# Minibinder design against intraflagellar transport protein 25 homolog

The target is intraflagellar transport protein 25 homolog.

Target sequence: MRKVDLCLSSEGAEVILATSSDEKHPPESVIDGNPETFWTTTGMFPQEFIISFHKHVRIEKLVIQSYLVRTLRIEKSTSKEPVDFEQWIEREFTHTEGQLQNEIMACECSATYLRVIIVSAFDHFASVHSISAEGVAISDLS

Starting binder sequence: MSEEEKIEILIEIINILTNMEYVLKEVYKYFQEGNMKRYNFYKQIYDIFKARLEELLREVLEA

Structure prediction before any mutation:
Amino acid sequence: MRKVDLCLSSEGAEVILATSSDEKHPPESVIDGNPETFWTTTGMFPQEFIISFHKHVRIEKLVIQSYLVRTLRIEKSTSKEPVDFEQWIEREFTHTEGQLQNEIMACECSATYLRVIIVSAFDHFASVHSISAEGVAISDLS
Amino acid sequence: MSEEEKIEILIEIINILTNMEYVLKEVYKYFQEGNMKRYNFYKQIYDIFKARLEELLREVLEA
């Protein structure tokens, strides 16, 4: 199968939970393929969102565009339901004033869900502008 | 609404007000500098926090 961006909503991905939300800047902004849209934290850290792929996928590379994120943790689940998450990635980001963070993680996993946790920020909020995951679908979940 | 739930919402209100103060300073700074890209970004953040504050205030007032 050809590799695709598994995190695009056009590929069936969905944000099923977010601890911060705004009607005009919904958490789906991170998976719409448009880095000009964003999701931001609106509460005390940690803040998180969960992406469902609605299928079993193999991820080979993850790219995150963000702002003010200090510590990011990503957990994965291979369950049919969004449970039994285990840690996959934990990264300390750097920050340069006025510049988006562009973090590339060449890490492999199998998953049906990703739990993206903003553990801490360089300031009072952090935003996520896009997440992309290069990989392949293994099977559909129904 | 329980008193514990009301207290939790009030703590969230204090937090969002603190964040709004910080963001408003950035909005003002970038407006004065003529940096419209960053002004627009921080203005959007401010508007998001304001909407969240209004949401939290409605929850407290309805209790």

All structures and binding effects described here are computed predictions, and none has been measured.

## Step 1: F41H

F41, on the binder's second helix, packs against target F38, Y67, F125 and H129. With histidine in its place, predicted binding is reduced, and the starting design remains the incumbent. The variant cannot be placed reliably on the target. Histidine keeps a flat ring, but it is probably too small and polar for these largely aromatic surroundings.

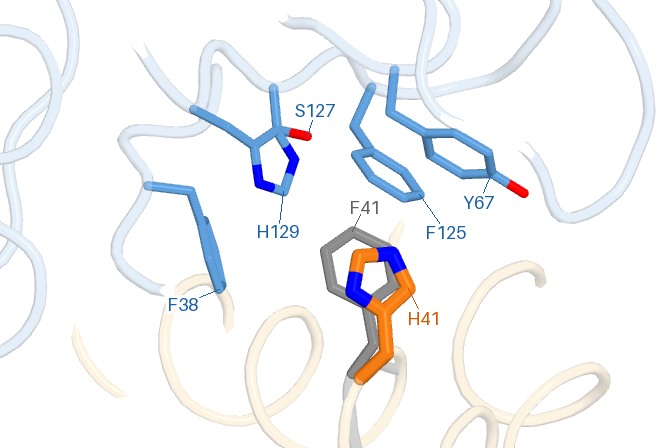
F41H laid onto the earlier design's pose, with the old side chain in gray, the new one in orange, and target F38, Y67, F125, S127 and H129 in blue. The close-ups each come from a single predicted structure, whose polar contacts are dashed; only those that persist from model to model count as bonds in the text.

## Step 2: I11A

I11, on the binder's first helix, rests against target M44. Trimming it to alanine leaves predicted binding essentially unchanged, so the incumbent stays. A11 has no consistent target contact, and binder Q44 also stops packing against target H25. Neither lost contact appears to matter much in this design.

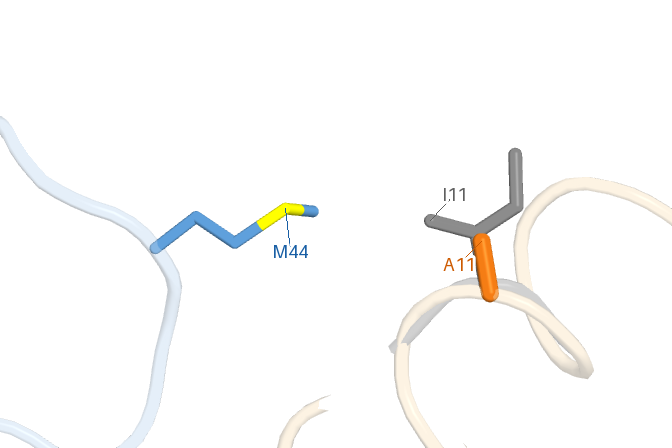
I11A beside target M44.

## Step 3: F41K

Lysine replaces binder F41 among the rings of target F38, Y67, F125 and H129. The variant is expected to be a weaker binder and is not kept. No dependable bound arrangement emerges. A likely reason is that lysine removes the ring packing and brings a charge to a place where it would be costly to bury.

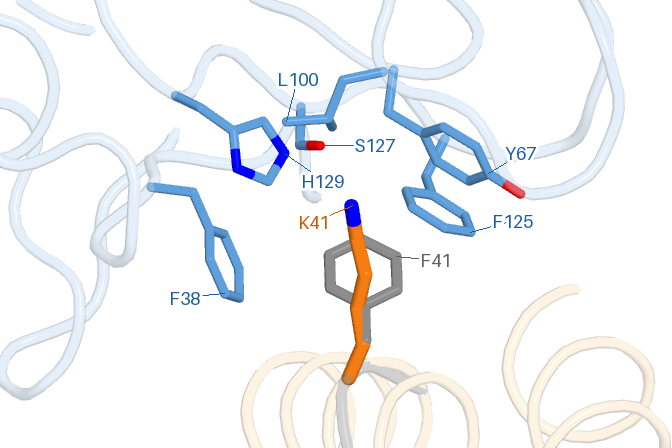
F41K laid onto the earlier design's pose, with target F38, Y67, L100, F125, S127 and H129.

## Step 4: Q32E and A51N

Binder Q32, on the first helix, makes no regular contact with the target, while A51, on the second, only grazes target D22. Together, Q32E and A51N are predicted to improve binding, and this variant becomes the incumbent. E32 still has no regular partner, and N51 grazes D22 much as alanine does. The contacts do not explain the gain, and neither mutation can be credited alone.

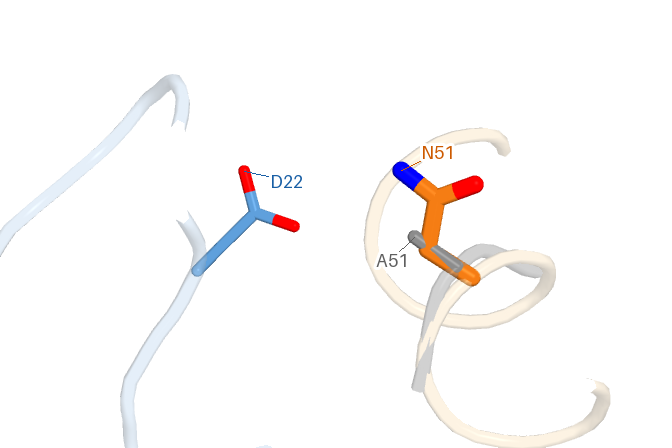
A51N near target D22.

## Step 5: R38F

Binder R38, on the second helix, hydrogen-bonds to target Y67 and packs against Y67 and G98. With phenylalanine here, the design is expected to be a much stronger binder, and it takes over as the incumbent.

The new ring gives up the hydrogen bond, keeps the packing against target Y67 and G98, and also reaches Q99. A rigid, nonpolar face probably suits this tyrosine and the adjoining loop better than arginine, which must lose flexibility and some of its surrounding water to settle there.

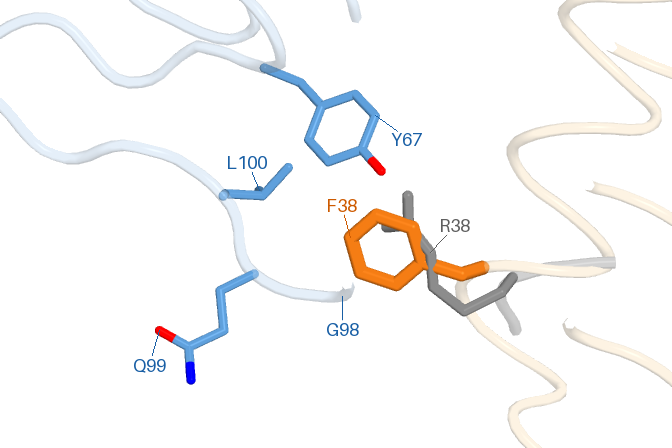
Binder mutation R38F with target Y67, G98, Q99 and L100.

## Step 6: D47E

D47 lies on the binder's second helix and has no lasting contact with the target. When it is lengthened to glutamate, predicted binding is about the same, and the mutation is not carried forward. E47 does not engage the target either, so the same charge on a slightly longer side chain presumably alters little.

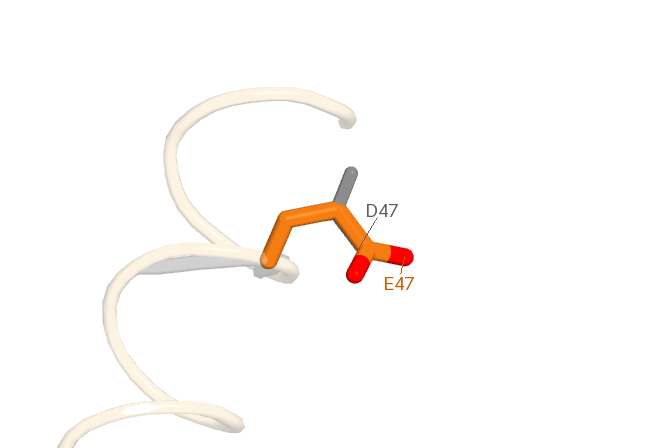
D47E, with no target residue close enough to be drawn.

## Step 7: E26K and I45V

Binder E26, on the first helix, has no consistent target partner, whereas I45, on the second, packs against target F38, T40 and F125. Combining E26K with I45V leaves predicted binding roughly unchanged, and the incumbent holds.

K26 forms a salt bridge with target E97, while the shorter V45 keeps target F38 and F125 but loses T40. Elsewhere, binder Y30 gains a hydrogen bond to E97, and binder E33 no longer sits close to that like charge. Binder F41 and Q44 add packing against target S127 and H25, respectively. Better electrostatics may offset a looser fit at position 45, or both mutations may simply have little effect.

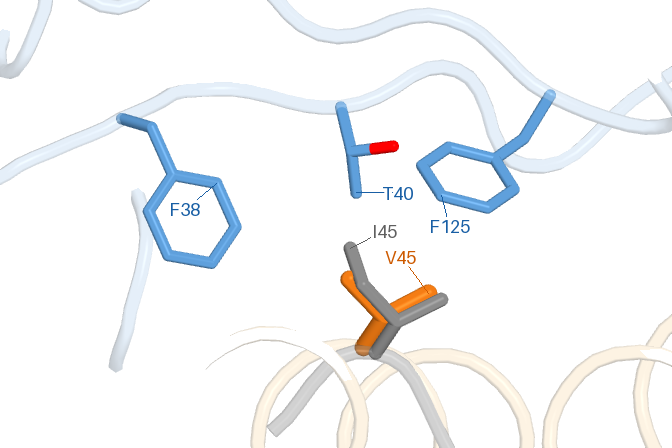
I45V with target F38, T40 and F125.

## Step 8: F41W and Q44W

Binder F41 contacts target F38, Y67, F125 and H129. One helical turn away, Q44 hydrogen-bonds to target H25 and leans on target F38. Changing both to tryptophan is predicted to impair binding severely, and the pair is dropped. The variant's position on the target is too uncertain to assign contacts. Two bulky rings may overcrowd the surface around target F38, although either could be responsible alone.

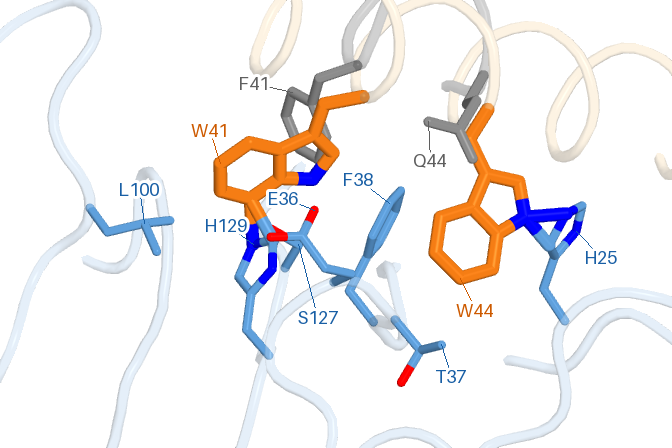
F41W and Q44W with target H25, E36, T37, F38, L100, S127 and H129.

## Step 9: F41H

Histidine again replaces binder F41, now in an incumbent carrying Q32E, R38F and A51N, where F41 still meets target F38, Y67, F125 and H129. Predicted binding is greatly reduced, and phenylalanine stays. As in step 1, there is no reliable model of the bound variant. The mutations gained since then apparently do not make a polar ring acceptable here.

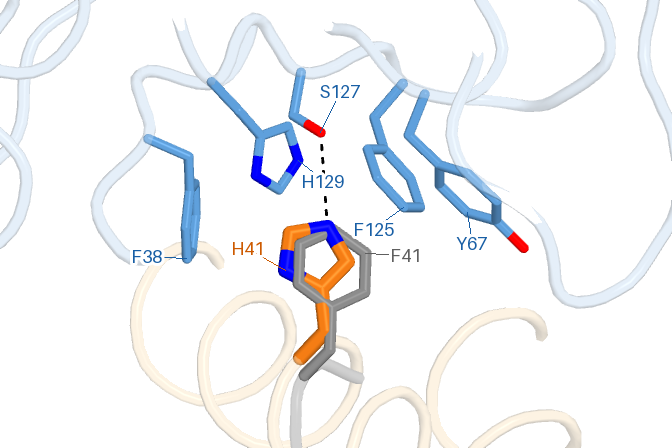
F41H with target F38, Y67, F125, S127 and H129.

## Step 10: Y42I

Y42, on the binder's second helix, hydrogen-bonds to target Y67 and packs against both Y67 and F125. The isoleucine variant is expected to be a far weaker binder and is set aside.

I42 still touches target Y67 but loses the hydrogen bond and the contact with F125. Binder F41 also leaves F125, binder N19 loses its hydrogen bond to the backbone of target H124, and binder E26 comes close to the like charge of target D123. A new hydrogen bond from binder Y30 to Y67 does not make up the difference. These scattered changes suggest that Y42 helps seat both helices.

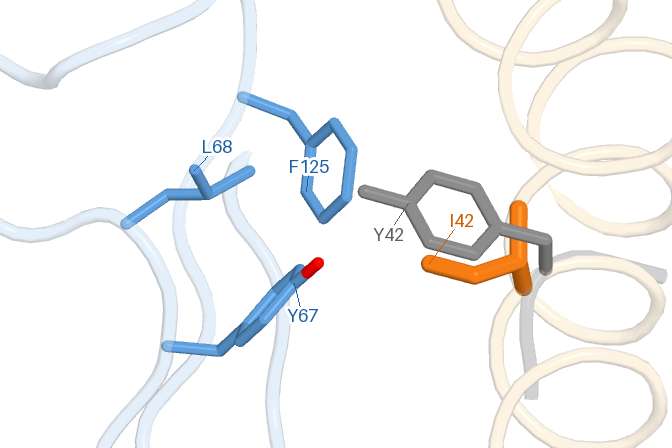
Y42I with target Y67, L68 and F125.

## Step 11: I16L

I16, on the binder's first helix, just brushes target T42. Predicted binding is effectively unchanged with leucine, so the incumbent is retained. L16 is equally marginal, although binder Y22 picks up packing against target F125. Exchanging similar hydrophobic side chains seems to matter little where contact is so light.

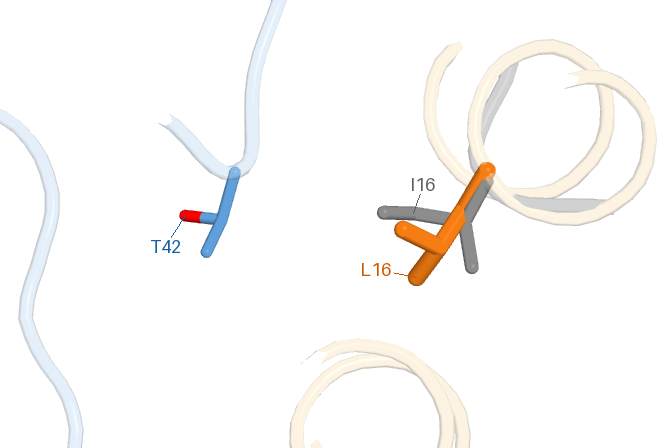
I16L near target T42.

## Step 12: N19H and I45K

Binder N19, on the first helix, packs against target H124 and hydrogen-bonds to its side chain and backbone. Binder I45 covers target F38, T40 and F125. With N19H and I45K together, predicted binding is sharply reduced, and neither is kept. No trustworthy bound structure results. A lysine charge against the two target phenylalanines is a plausible cause, but the larger histidine at position 19 may also contribute.

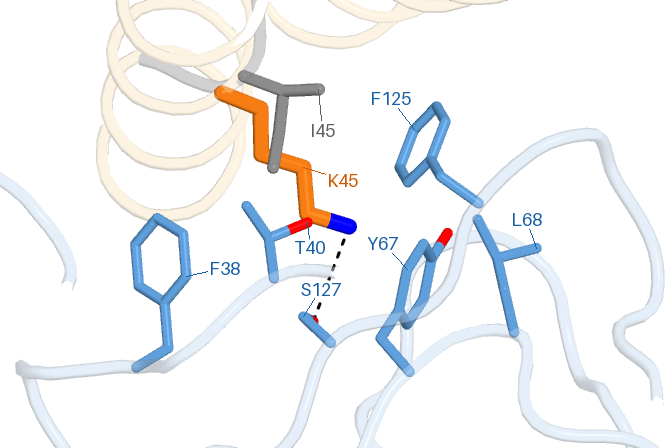
I45K with target F38, T40, Y67, L68, F125 and S127.

## Step 13: K29L

K29, on the binder's first helix, forms a salt bridge with target E97. Mutation to leucine leaves predicted binding about where it is, and the incumbent stands. L29 makes no persistent target contact, while binder Y22 gains packing against target F125. The salt bridge may be worth little, as is common for charge pairs exposed to water, or the added packing may compensate for it.

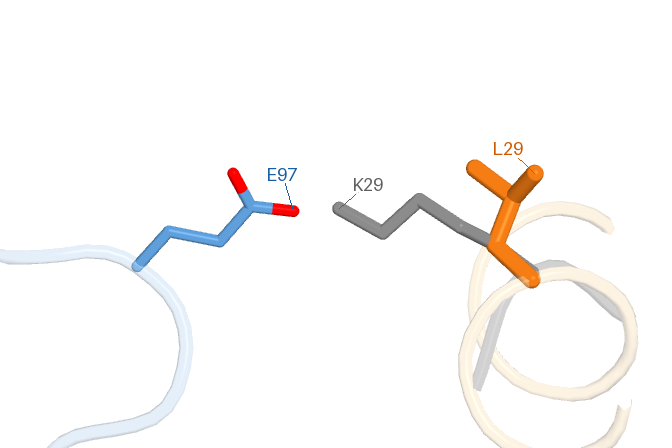
K29L with target E97.

## Step 14: F41L

Leucine takes the place of binder F41 against target F38, Y67, F125 and H129. The mutation is predicted to impair binding heavily and is rejected. L41 keeps target F38 and Y67 but no longer reaches F125 or H129. Hydrophobicity alone therefore seems insufficient. Taken with the histidine and lysine variants, this points to a site that needs the size and flat shape of phenylalanine as well as its nonpolar character.

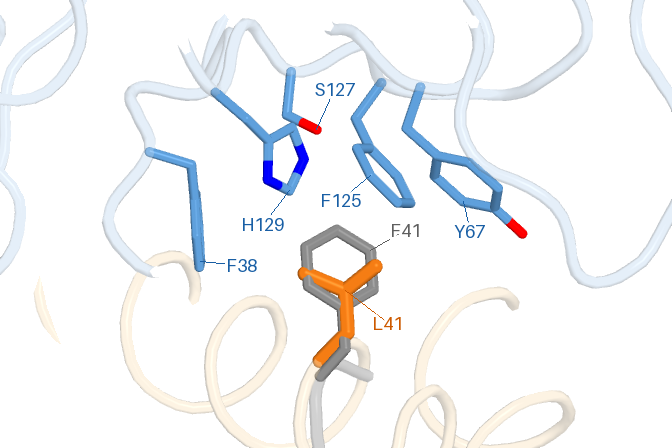
F41L with target F38, Y67, F125, S127 and H129.

## Step 15: Y42E

Binder Y42, which lies against target Y67 and F125 and hydrogen-bonds to Y67, becomes glutamate. This variant is expected to be a weaker binder, so tyrosine remains. E42 touches F125 but loses Y67, which instead hydrogen-bonds to binder Y30. Isoleucine and glutamate each keep a different part of tyrosine's contacts, suggesting that its value lies in spanning both target rings while supplying a hydrogen bond.

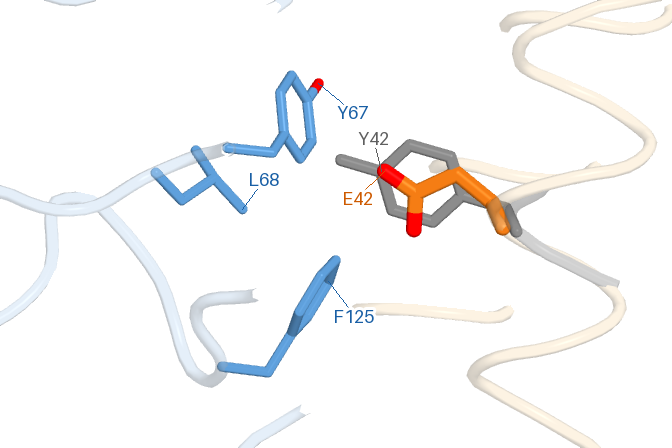
Y42E with target Y67, L68 and F125.

## Step 16: N19G

N19G removes the binder side chain that packs against target H124 and hydrogen-bonds to its ring and backbone. Predicted binding is improved, and the variant becomes the incumbent.

G19 only skims H124, but neighbouring binder T18 now packs against it, and binder I11 regains the contact with target M44 seen in the starting design. Glycine usually destabilizes a helix, yet here the space it frees may let the first helix settle better against the target. The asparagine's hydrogen bonds may also do little more than replace bonds to water.

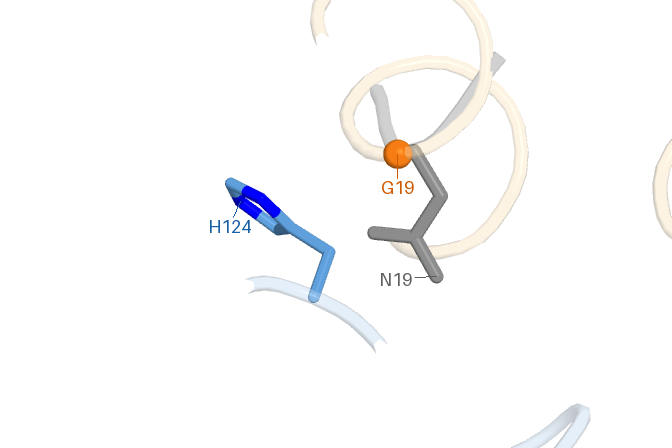
N19G beside target H124.

## Step 17: N15Y

Binder N15, one turn from G19 on the first helix, touches target M44. Tyrosine at this position is predicted to improve binding and is carried forward. Y15 packs against target G43, M44 and H124 and hydrogen-bonds to the H124 backbone, while binder F49 loses its contact with target T42. The longer aromatic side chain probably helps by bridging two target loops and restoring a hydrogen bond to the stretch of backbone that N19G leaves free.

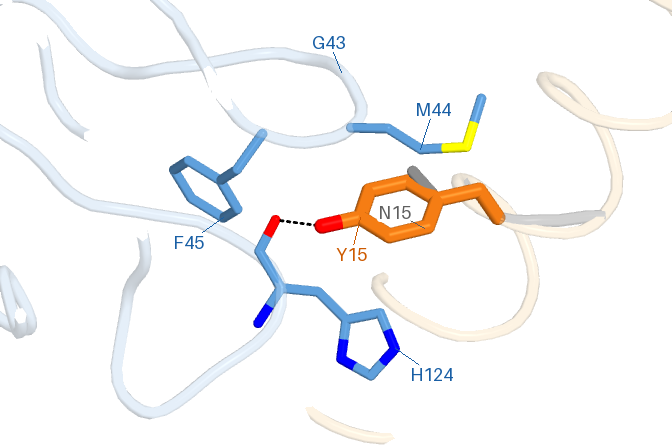
N15Y with target G43, M44, F45 and H124.

## The resulting design

The best design overall is the incumbent after step 17, which carries N15Y, N19G, Q32E, R38F and A51N. It is expected to be a much stronger binder than the starting design, and its interface is modelled with confidence.

Final binder sequence: MSEEEKIEILIEIIYILTGMEYVLKEVYKYFEEGNMKFYNFYKQIYDIFKNRLEELLREVLEA

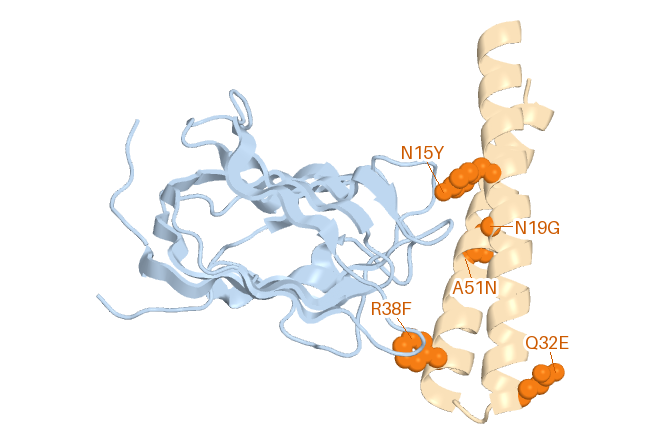
The whole final complex, with the target in pale blue, the binder in pale orange, and the side chains that differ from the start as orange spheres.

## What this target wants from a binder

The predictions favor a closely fitted, mostly nonpolar second helix over target F38, Y67 and F125. Binder positions 41 and 42 are the clearest anchors: phenylalanine at 41 reaches all of these rings and H129, and tyrosine at 42 spans Y67 and F125 with a hydrogen bond to Y67. At binder position 38, phenylalanine is strongly preferred to arginine against target Y67, G98 and Q99. Binder V23, I45, I48 and F49 extend the hydrophobic face, although no step tests any of them alone.

On the first helix, the predictions favor tyrosine at 15, linking target M44 and H124, and glycine at 19, with T18 and Y22 packing against H124. Binder positions 11, 16, 29 and 47 tolerate the mutations tried, and adding or removing a salt bridge to target E97 brings no clear change. E32 and N51 are favored as a pair, for reasons the contacts do not show.

The predictions argue against histidine, lysine or leucine at binder position 41, and against isoleucine or glutamate at 42. They also disfavor tryptophans at both 41 and 44, and histidine at 19 combined with lysine at 45.